Substitutions in a nanobody against an HTH iclR-type domain-containing protein

The target is an HTH iclR-type domain-containing protein from Gammaproteobacteria.

Target sequence: MIEDDDTHRLQQALAALQAACPELDPSAVVVLLATREYRATGRDKGINTALLAQQLGFEHAMVYRAATELETRGYISSTPVGGASPALRLMPL

Starting nanobody, numbered sequentially: QVQLQESGGGLVQAGGSLRLSCAASGTDISINTVGWYRQAPGKEREFVATIYPNGLPIYADSVKGRFTISRDNAKNTVYLQMNSLKPEDTAVYYCAVNTGLGIGLRSGNSYWGQGTQVTVSS

The predicted pose of the binder on its target:
């Protein structure tokens, strides 16, 4: 299965990112990696925090907070996505 | 075929402790993301904790400092140690395995156990 190779690469990427960014909360490290991986798929738009929370299995508030930390530290940019449940669209820098 | 069996639930007094187990078969948890979720009557299922293959744990704010997720790869089993239990922790607890780590567009498959009841009395 091709999934085993991709999973191994992502495990290594997660460990490398933790080591490179010791100041980040663990949830922010995961969110950053996922944001970068989503953008690497060639999609025109960044992933929004609601979809990302769904994919990671986290509460949206956790992902939203992680995104805010990442933006403050300069790892990503965000733009609001309107609606009843406010979300942010995330782009890696 | 992937099967997950939760155990260790029960009735406990507030302030008490329980350890939940999630025994897996048909998949290797050492290479997967494993999480605990819970659902109280009339509420949506909520995230409790997850552990990544490299051992990185992530906790919901409501349980951080009280709950500990861990893994025994030799037994293909994930645990949730729950300390300082509160009535608000009363729920059915489910374990779930995600074969794609949940990162990127290739999220893989998610597999769920049948749940174990935790009831915390005041």
């Amino acid at each position: 299965m091709i999934e085993d190779d991709d999973t191994h690469r992502l495990q290594q990427a997660l460990a490398a990112l933790q080591a490179a960014c010791p100041e980040l909360d663990p949830s922010a490290v995961v969110v950053l990696l996922a944001t970068r991986e989503y953008r690497a798929t060639g999609r025109d738009k960044g992933i929004n925090t609601a979809l990302l929370a769904q994919q990671l299995g986290f509460e949206h508030a956790m992902v939203y907070r992680a995104a805010t930390e990442l933006e403050t530290r300069g790892y990503i940019s965000s733009t609001p996505v309107g609606g009843a449940s406010p979300a942010l669209r995330l782009m890696p820098l | 075929q992937v099967q997950l069996q939760e155990s260790g639930g029960g009735l406990v007094q507030a302030g008490g402790s329980l350890r939940l187990s999630c025994a897996a078969s048909g998949t290797d948890i050492s290479i997967n993301t494993v999480g605990w979720y819970r659902q109280a009557p009339g509420k949506e299922r909520e995230f409790v904790a997850t552990i990544y293959p490299n051992g990185l744990p992530i906790y919901a704010d409501s349980v951080k400092g009280r709950f500990t997720i861990s893994r025994d790869n030799a037994k293909n089993t994930v645990y949730l140690q729950m300390n300082s239990l509160k009535p608000e922790d009363t729920a059915v607890y489910y374990c779930a395995v995600n074969t794609g780590l949940g990162i990127g567009l290739r999220s893989g498959n998610s597999y769920w156990g049948q749940g174990t009841q935790v009831t915390v009395s005041s």

All structures and binding changes here are computed predictions, not measurements.

Trial 1. T99V/I103F/S107V alters the binder's CDR3, where T99 grazes target T7, I103 lies against target L10, L33, A34 and E37, and S107 has no lasting partner. Should these substitutions be adopted, the target is predicted to be held more weakly. F103 trades target L33 for target L56, the binder shifts, and its framework Y37 loses a hydrogen bond to the target G57 backbone. The shift may cost more than the ring contributes.

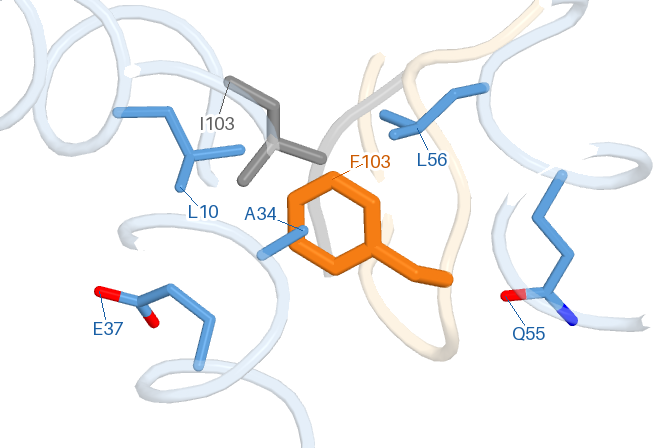
I103F near target L10, A34, E37, Q55 and L56, with the parent overlaid on the new pose (old side chain gray, new orange, target blue). Here and below, any dashes link polar atoms that lie close in one sampled model; the description keeps to bonds found in a majority of the models.

Trial 2. I31S/T99S shrinks two residues: I31 in CDR1 grazes target D4, T7 and Q11, and T99 grazes target T7. With both applied, predicted binding is enhanced, and this design becomes the parent. In a shifted pose, S99 makes a backbone hydrogen bond with target T7, and binder L101 settles against target L33 and A34. The smaller side chains may let CDR3 seat better, though neither can be credited alone.

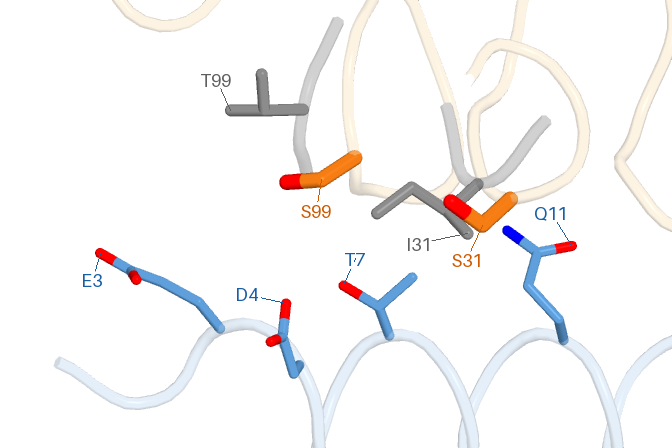
I31S/T99S with target E3, D4, T7 and Q11.

Trial 3. L105G strips the side chain from a CDR3 residue whose backbone hydrogen-bonds to that of target Q54. If the binder undergoes this substitution, the complex is expected to form less readily. G105 only brushes target Q55, and binder L101 leaves target L33 and A34. Glycine's flexibility may unsettle the loop.

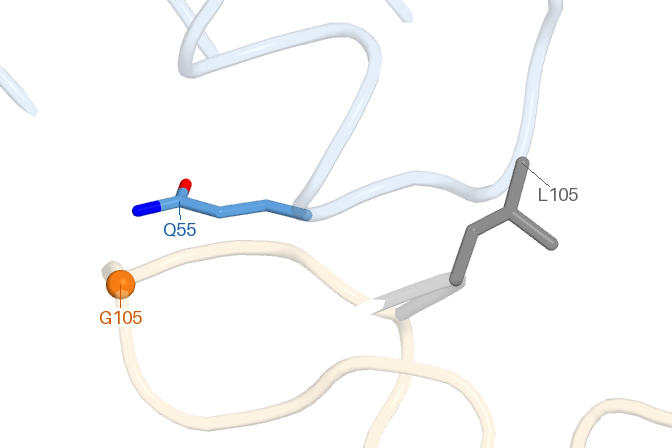
L105G beside target Q55, with the parent overlaid on the new pose.

Trial 4. S99V/I103F changes two CDR3 residues that make backbone hydrogen bonds with target T7 and L56, respectively. The binder bearing both falls far below the parent in predicted binding. F103 finds hydrophobic partners in target L10, V30, L33 and L56, but V99 has no stable contact and binder Y37 leaves target G57. The new packing apparently cannot offset the lost anchors.

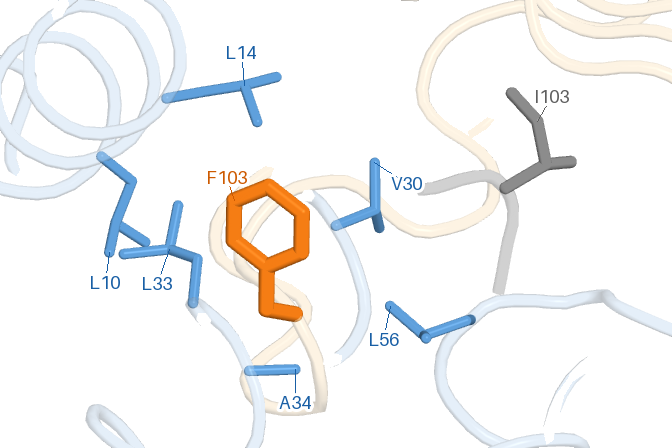
I103F among target L10, L14, V30, L33, A34 and L56, with the parent overlaid on the new pose.

Trial 5. I58Y/S99Y/I103N changes those same CDR3 positions and CDR2's I58, which rests on target P26, S27 and F58. Binding drops, per the model. Y58 reaches target M62 and the E59 backbone, Y99 meets target T7 and Q11, and N103 makes little contact. Binder Y37 again leaves target G57, perhaps because the bulky rings displace the binder.

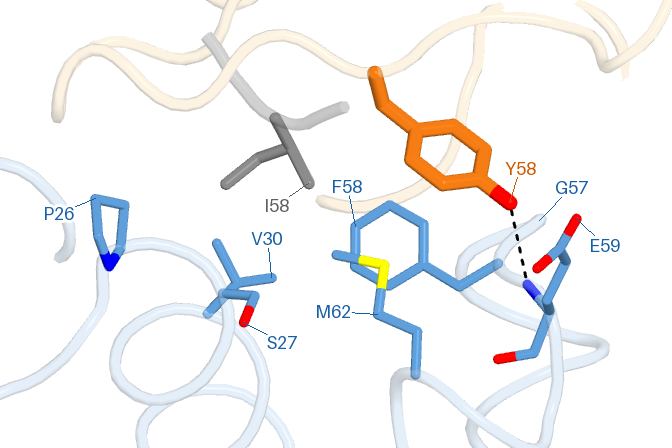
I58Y with target P26, S27, V30, G57, F58, E59 and M62.

Trial 6. T33L/S99Q replaces a CDR1 threonine that grazes target Q11 and the serine bonded to target T7. Should the pair be adopted, a weaker hold on the target is expected. Both new side chains make only glancing contact, and binder L101 slides from target L33 and A34 to T7, plausibly a poorer setting for leucine.

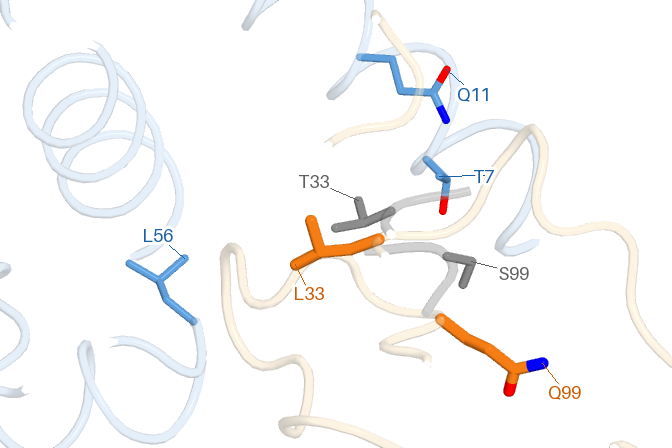
T33L/S99Q with target T7, Q11 and L56.

Trial 7. P57T replaces a CDR2 proline that lightly touches target P26. With it applied, computed binding is enhanced, and the variant becomes the parent. T57 is just as peripheral, but binder I58 gains target V30, and S99 makes a backbone hydrogen bond with target Q11. The benefit seems indirect, perhaps from releasing proline's constraint on the backbone.

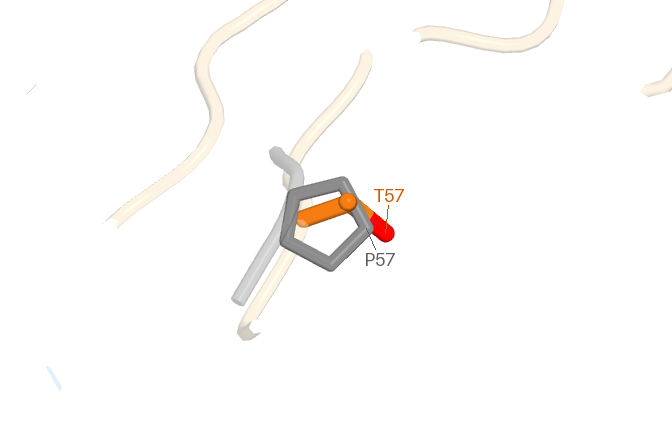
P57T, with no target residue close enough to draw.

Trial 8. Y52F/L56T alters CDR2, where Y52 covers target L14 and V30, and binder L56 meets target L14, Q18 and P26. If the binder undergoes both changes, the complex is predicted to form far less readily. F52 keeps its partners, while T56 hydrogen-bonds to target Q18 but gives up L14. Reduced hydrophobic cover or the missing tyrosine hydroxyl could be responsible.

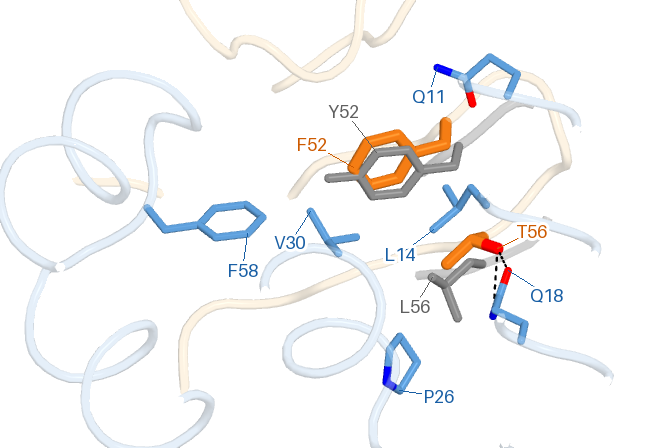
Y52F/L56T with target Q11, L14, Q18, P26, V30 and F58.

Trial 9. I58V/I103P/L105S trims I58, which contacts target P26, S27, V30 and F58, and replaces two CDR3 residues that now only skim target Q54 to L56. The resulting binder outperforms the parent in predicted binding and takes its place. V58 loses target V30, P103 rests on target G57, and S105 pairs backbone to backbone with target Q55. Binder L101 also gains target L56. A loop shaped for backbone pairing may matter more here than large side chains, though the three effects are not separated.

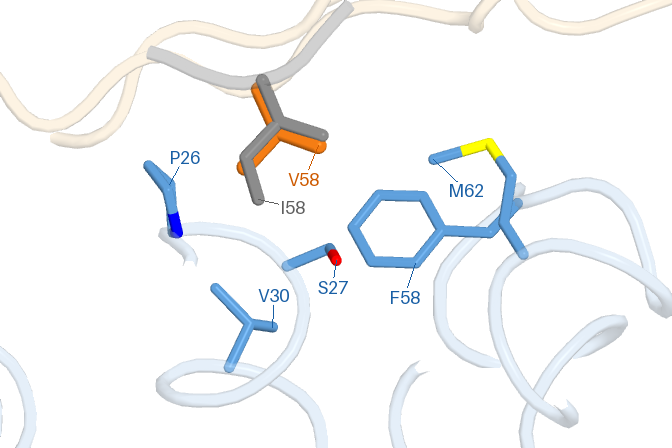
I58V with target P26, S27, V30, F58 and M62.

Trial 10. G102N adds a side chain where CDR3 brushes target Q55 and L56. Modelled binding drops. N102 presses against both and hydrogen-bonds to the target Q54 backbone, but binder L101 loses target L10 and L33. The polar contact seems to come at the expense of hydrophobic burial next door.

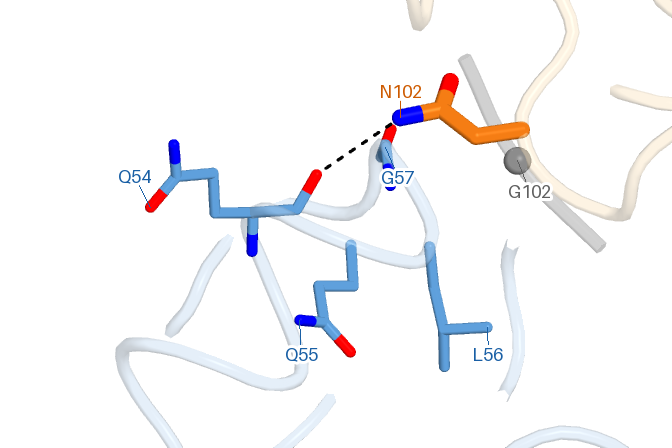
G102N with target Q54, Q55, L56 and G57.

Trial 11. Y52G removes the CDR2 ring lying over target L14 and V30. Should it be adopted, the target is expected to be held far more weakly. The variant cannot be placed reliably, so its contacts are unknown. The ring probably provides essential cover for this hydrophobic patch.

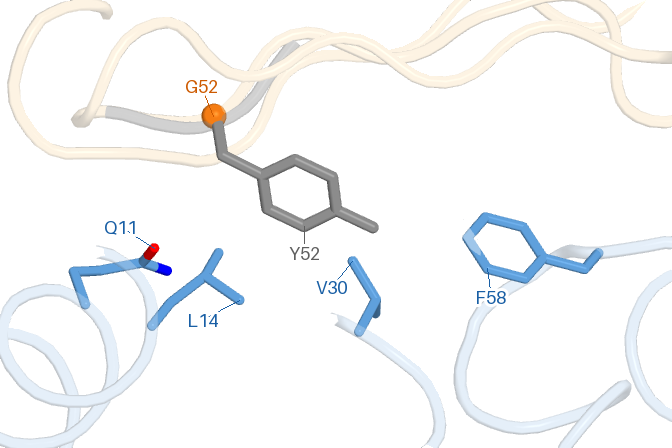
Y52G overlaid on the parent's pose, with target Q11, L14, V30 and F58.

Trial 12. L101W/P103H enlarges the CDR3 leucine seated among target L10, L33, A34 and L56, and replaces the proline on target G57. With both applied, predicted binding is reduced. W101 keeps those partners and adds target V30, but H103 makes scant contact, and binder T33 and G100 lose hydrogen bonds to target Q11. Accommodating the larger residues may disturb these bonds.

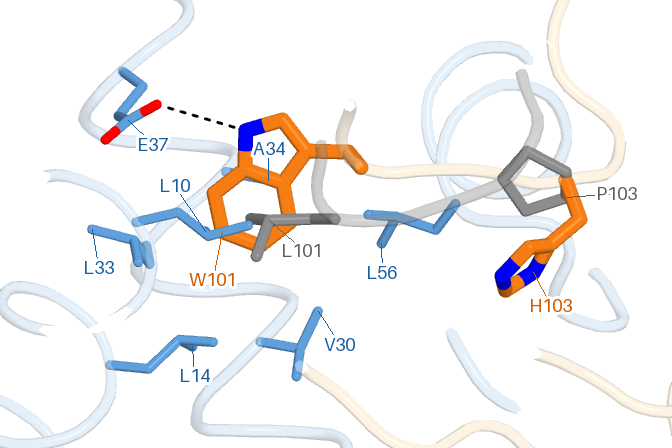
L101W/P103H with target L10, L14, V30, L33, A34, E37 and L56.

Trial 13. Y52F/P103F/G104I changes the tyrosine on target L14 and V30, the proline on target G57, and a CDR3 glycine paired with the target Q55 backbone. If the binder undergoes all three, the modelled complex forms far less readily. F52 adds target F58, F103 moves to target Y38, I47, L52 and Q55, and I104 reaches target A34, E37 and R43. Hydrogen bonds to target Q11 are again lost, suggesting that rerouting CDR3 is costly.

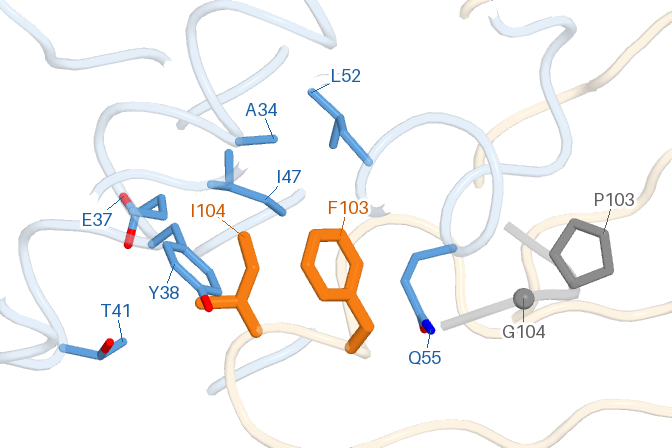
P103F/G104I near target A34, E37, Y38, T41, I47, L52 and Q55, with the parent overlaid on the new pose.

Trial 14. L56Y/G100K replaces the CDR2 leucine on target L14, Q18 and P26, and the CDR3 glycine whose backbone bonds to target Q11. The binder bearing them greatly underperforms the parent in the prediction. No dependable pose emerges, so crowding at either site is only a conjecture.

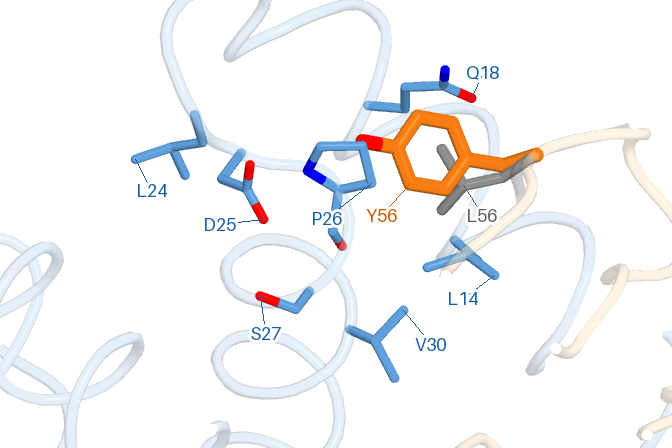
L56Y overlaid on the parent's pose, with target L14, Q18, L24, D25, P26, S27 and V30.

Trial 15. G102D/N109A changes the glycine skimming target Q55 and L56 and a CDR3 asparagine with no regular partner. Binding drops sharply, per the model. Neither new residue engages the target steadily, while binder L101 loses target L10 and P103 loses target G57. Aspartate may distort the loop or bring charge too near a hydrophobic surface.

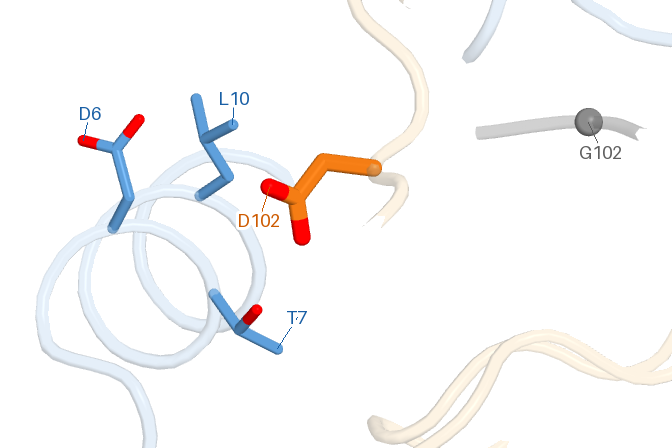
G102D near target D6, T7 and L10, with the parent overlaid on the new pose.

Trial 16. Y52L/G102F/S107R replaces the ring on target L14 and V30, the glycine near target Q55 and L56, and a CDR3 serine grazing target E3. Should these be adopted, the predicted hold is far weaker. L52 retains only target L14, F102 lies against target V30, L33 and L56, and R107 finds no consistent partner. The added CDR3 ring apparently cannot make up for the one removed from CDR2.

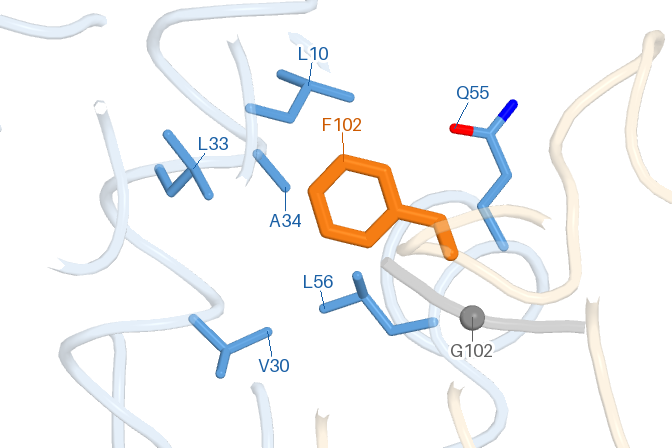
G102F with target L10, V30, L33, A34, Q55 and L56.

Trial 17. P53I replaces the CDR2 proline resting on target Q11. With it applied, computed binding is reduced. I53 additionally reaches target L14 and A15, but the binder shifts and its framework Y37 and F47 both leave target G57. The local gain may pull the framework out of position.

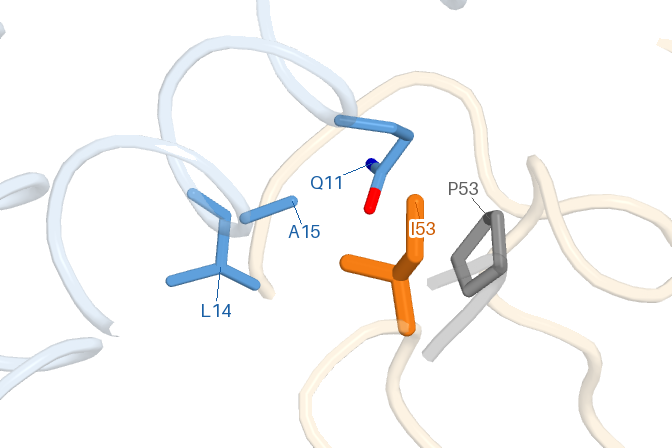
P53I with target Q11, L14 and A15.

Trial 18. Y52E/S99G/G100V alters the ring over target L14 and V30, the serine against target T7, and the glycine bonded to target Q11. If the binder undergoes all three, the complex is expected to form far less readily. Its structure is too uncertain to assign contacts, although a carboxylate would probably suit the hydrophobic patch poorly.

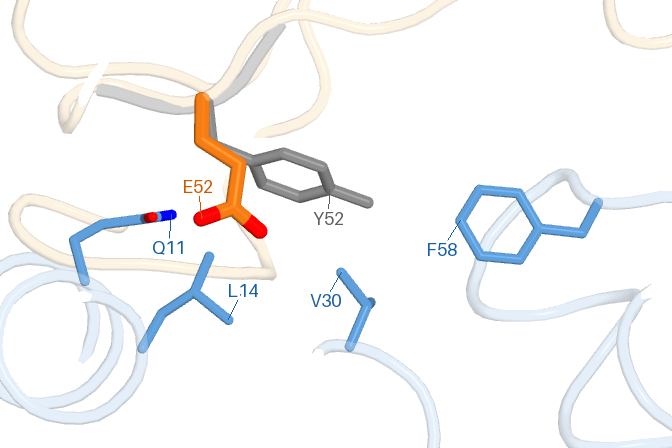
Y52E overlaid on the parent's pose, with target Q11, L14, V30 and F58.

Trial 19. S99V alone replaces the CDR3 serine lying against target T7. The binder bearing it falls far short of the parent in predicted binding. It adopts a different pose, with V99 merely brushing target R65. A branched side chain seems to fit poorly here, consistent with the earlier threonine and valine variants.

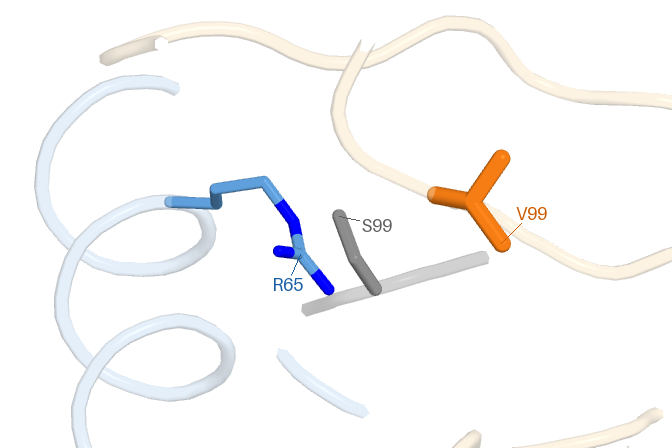
S99V near target R65, with the parent overlaid on the new pose.

The best design is that of trial 9, carrying I31S/P57T/I58V/T99S/I103P/L105S. It is predicted to bind far better than the starting nanobody, and its interface is modelled with confidence.

Final sequence: QVQLQESGGGLVQAGGSLRLSCAASGTDISSNTVGWYRQAPGKEREFVATIYPNGLTVYADSVKGRFTISRDNAKNTVYLQMNSLKPEDTAVYYCAVNSGLGPGSRSGNSYWGQGTQVTVSS

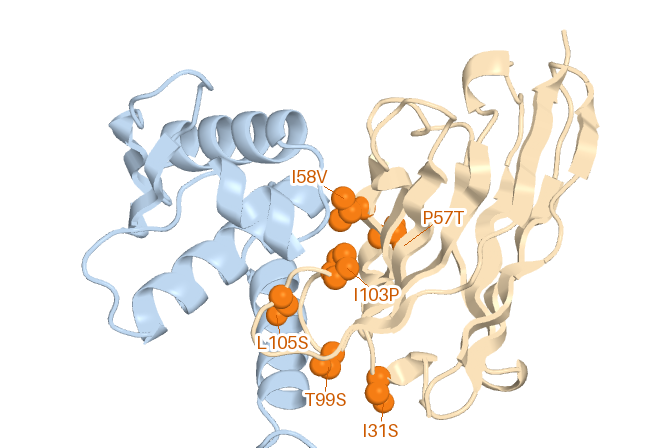
The final complex, with the target pale blue, the binder pale orange and the substituted side chains as orange spheres.

The predictions favor a binder that covers two neighboring hydrophobic areas. In CDR2, Y52 lies over target L14 and V30, supported by proline at 53 and aliphatic residues at 56 and 58, with threonine preferred to proline at 57. In CDR3, L101 sits among target L10, L33, A34 and L56. Framework Y37 and F47 rest on the target loop around G57. Binder N54 hydrogen-bonds to target Q18 and binder D61 forms a salt bridge with target R65, though neither these nor the framework rings are tested by substitution.

Around binder L101, the predictions favor compact residues: serine at 99 and 105, proline at 103, and glycine at 100, 102 and 104, an arrangement that allows backbone hydrogen bonds to target Q11 and Q55. They disfavor removing the binder's ring at 52, or placing isoleucine at 53, valine at 99, asparagine at 102 or glycine at 105. Phenylalanine at 52 and added CDR3 aromatics also fare poorly, though they appear only in combinations. Extra local contact tends to lower predicted affinity when it displaces binder L101, the bonds to target Q11 or the framework's seat on target G57.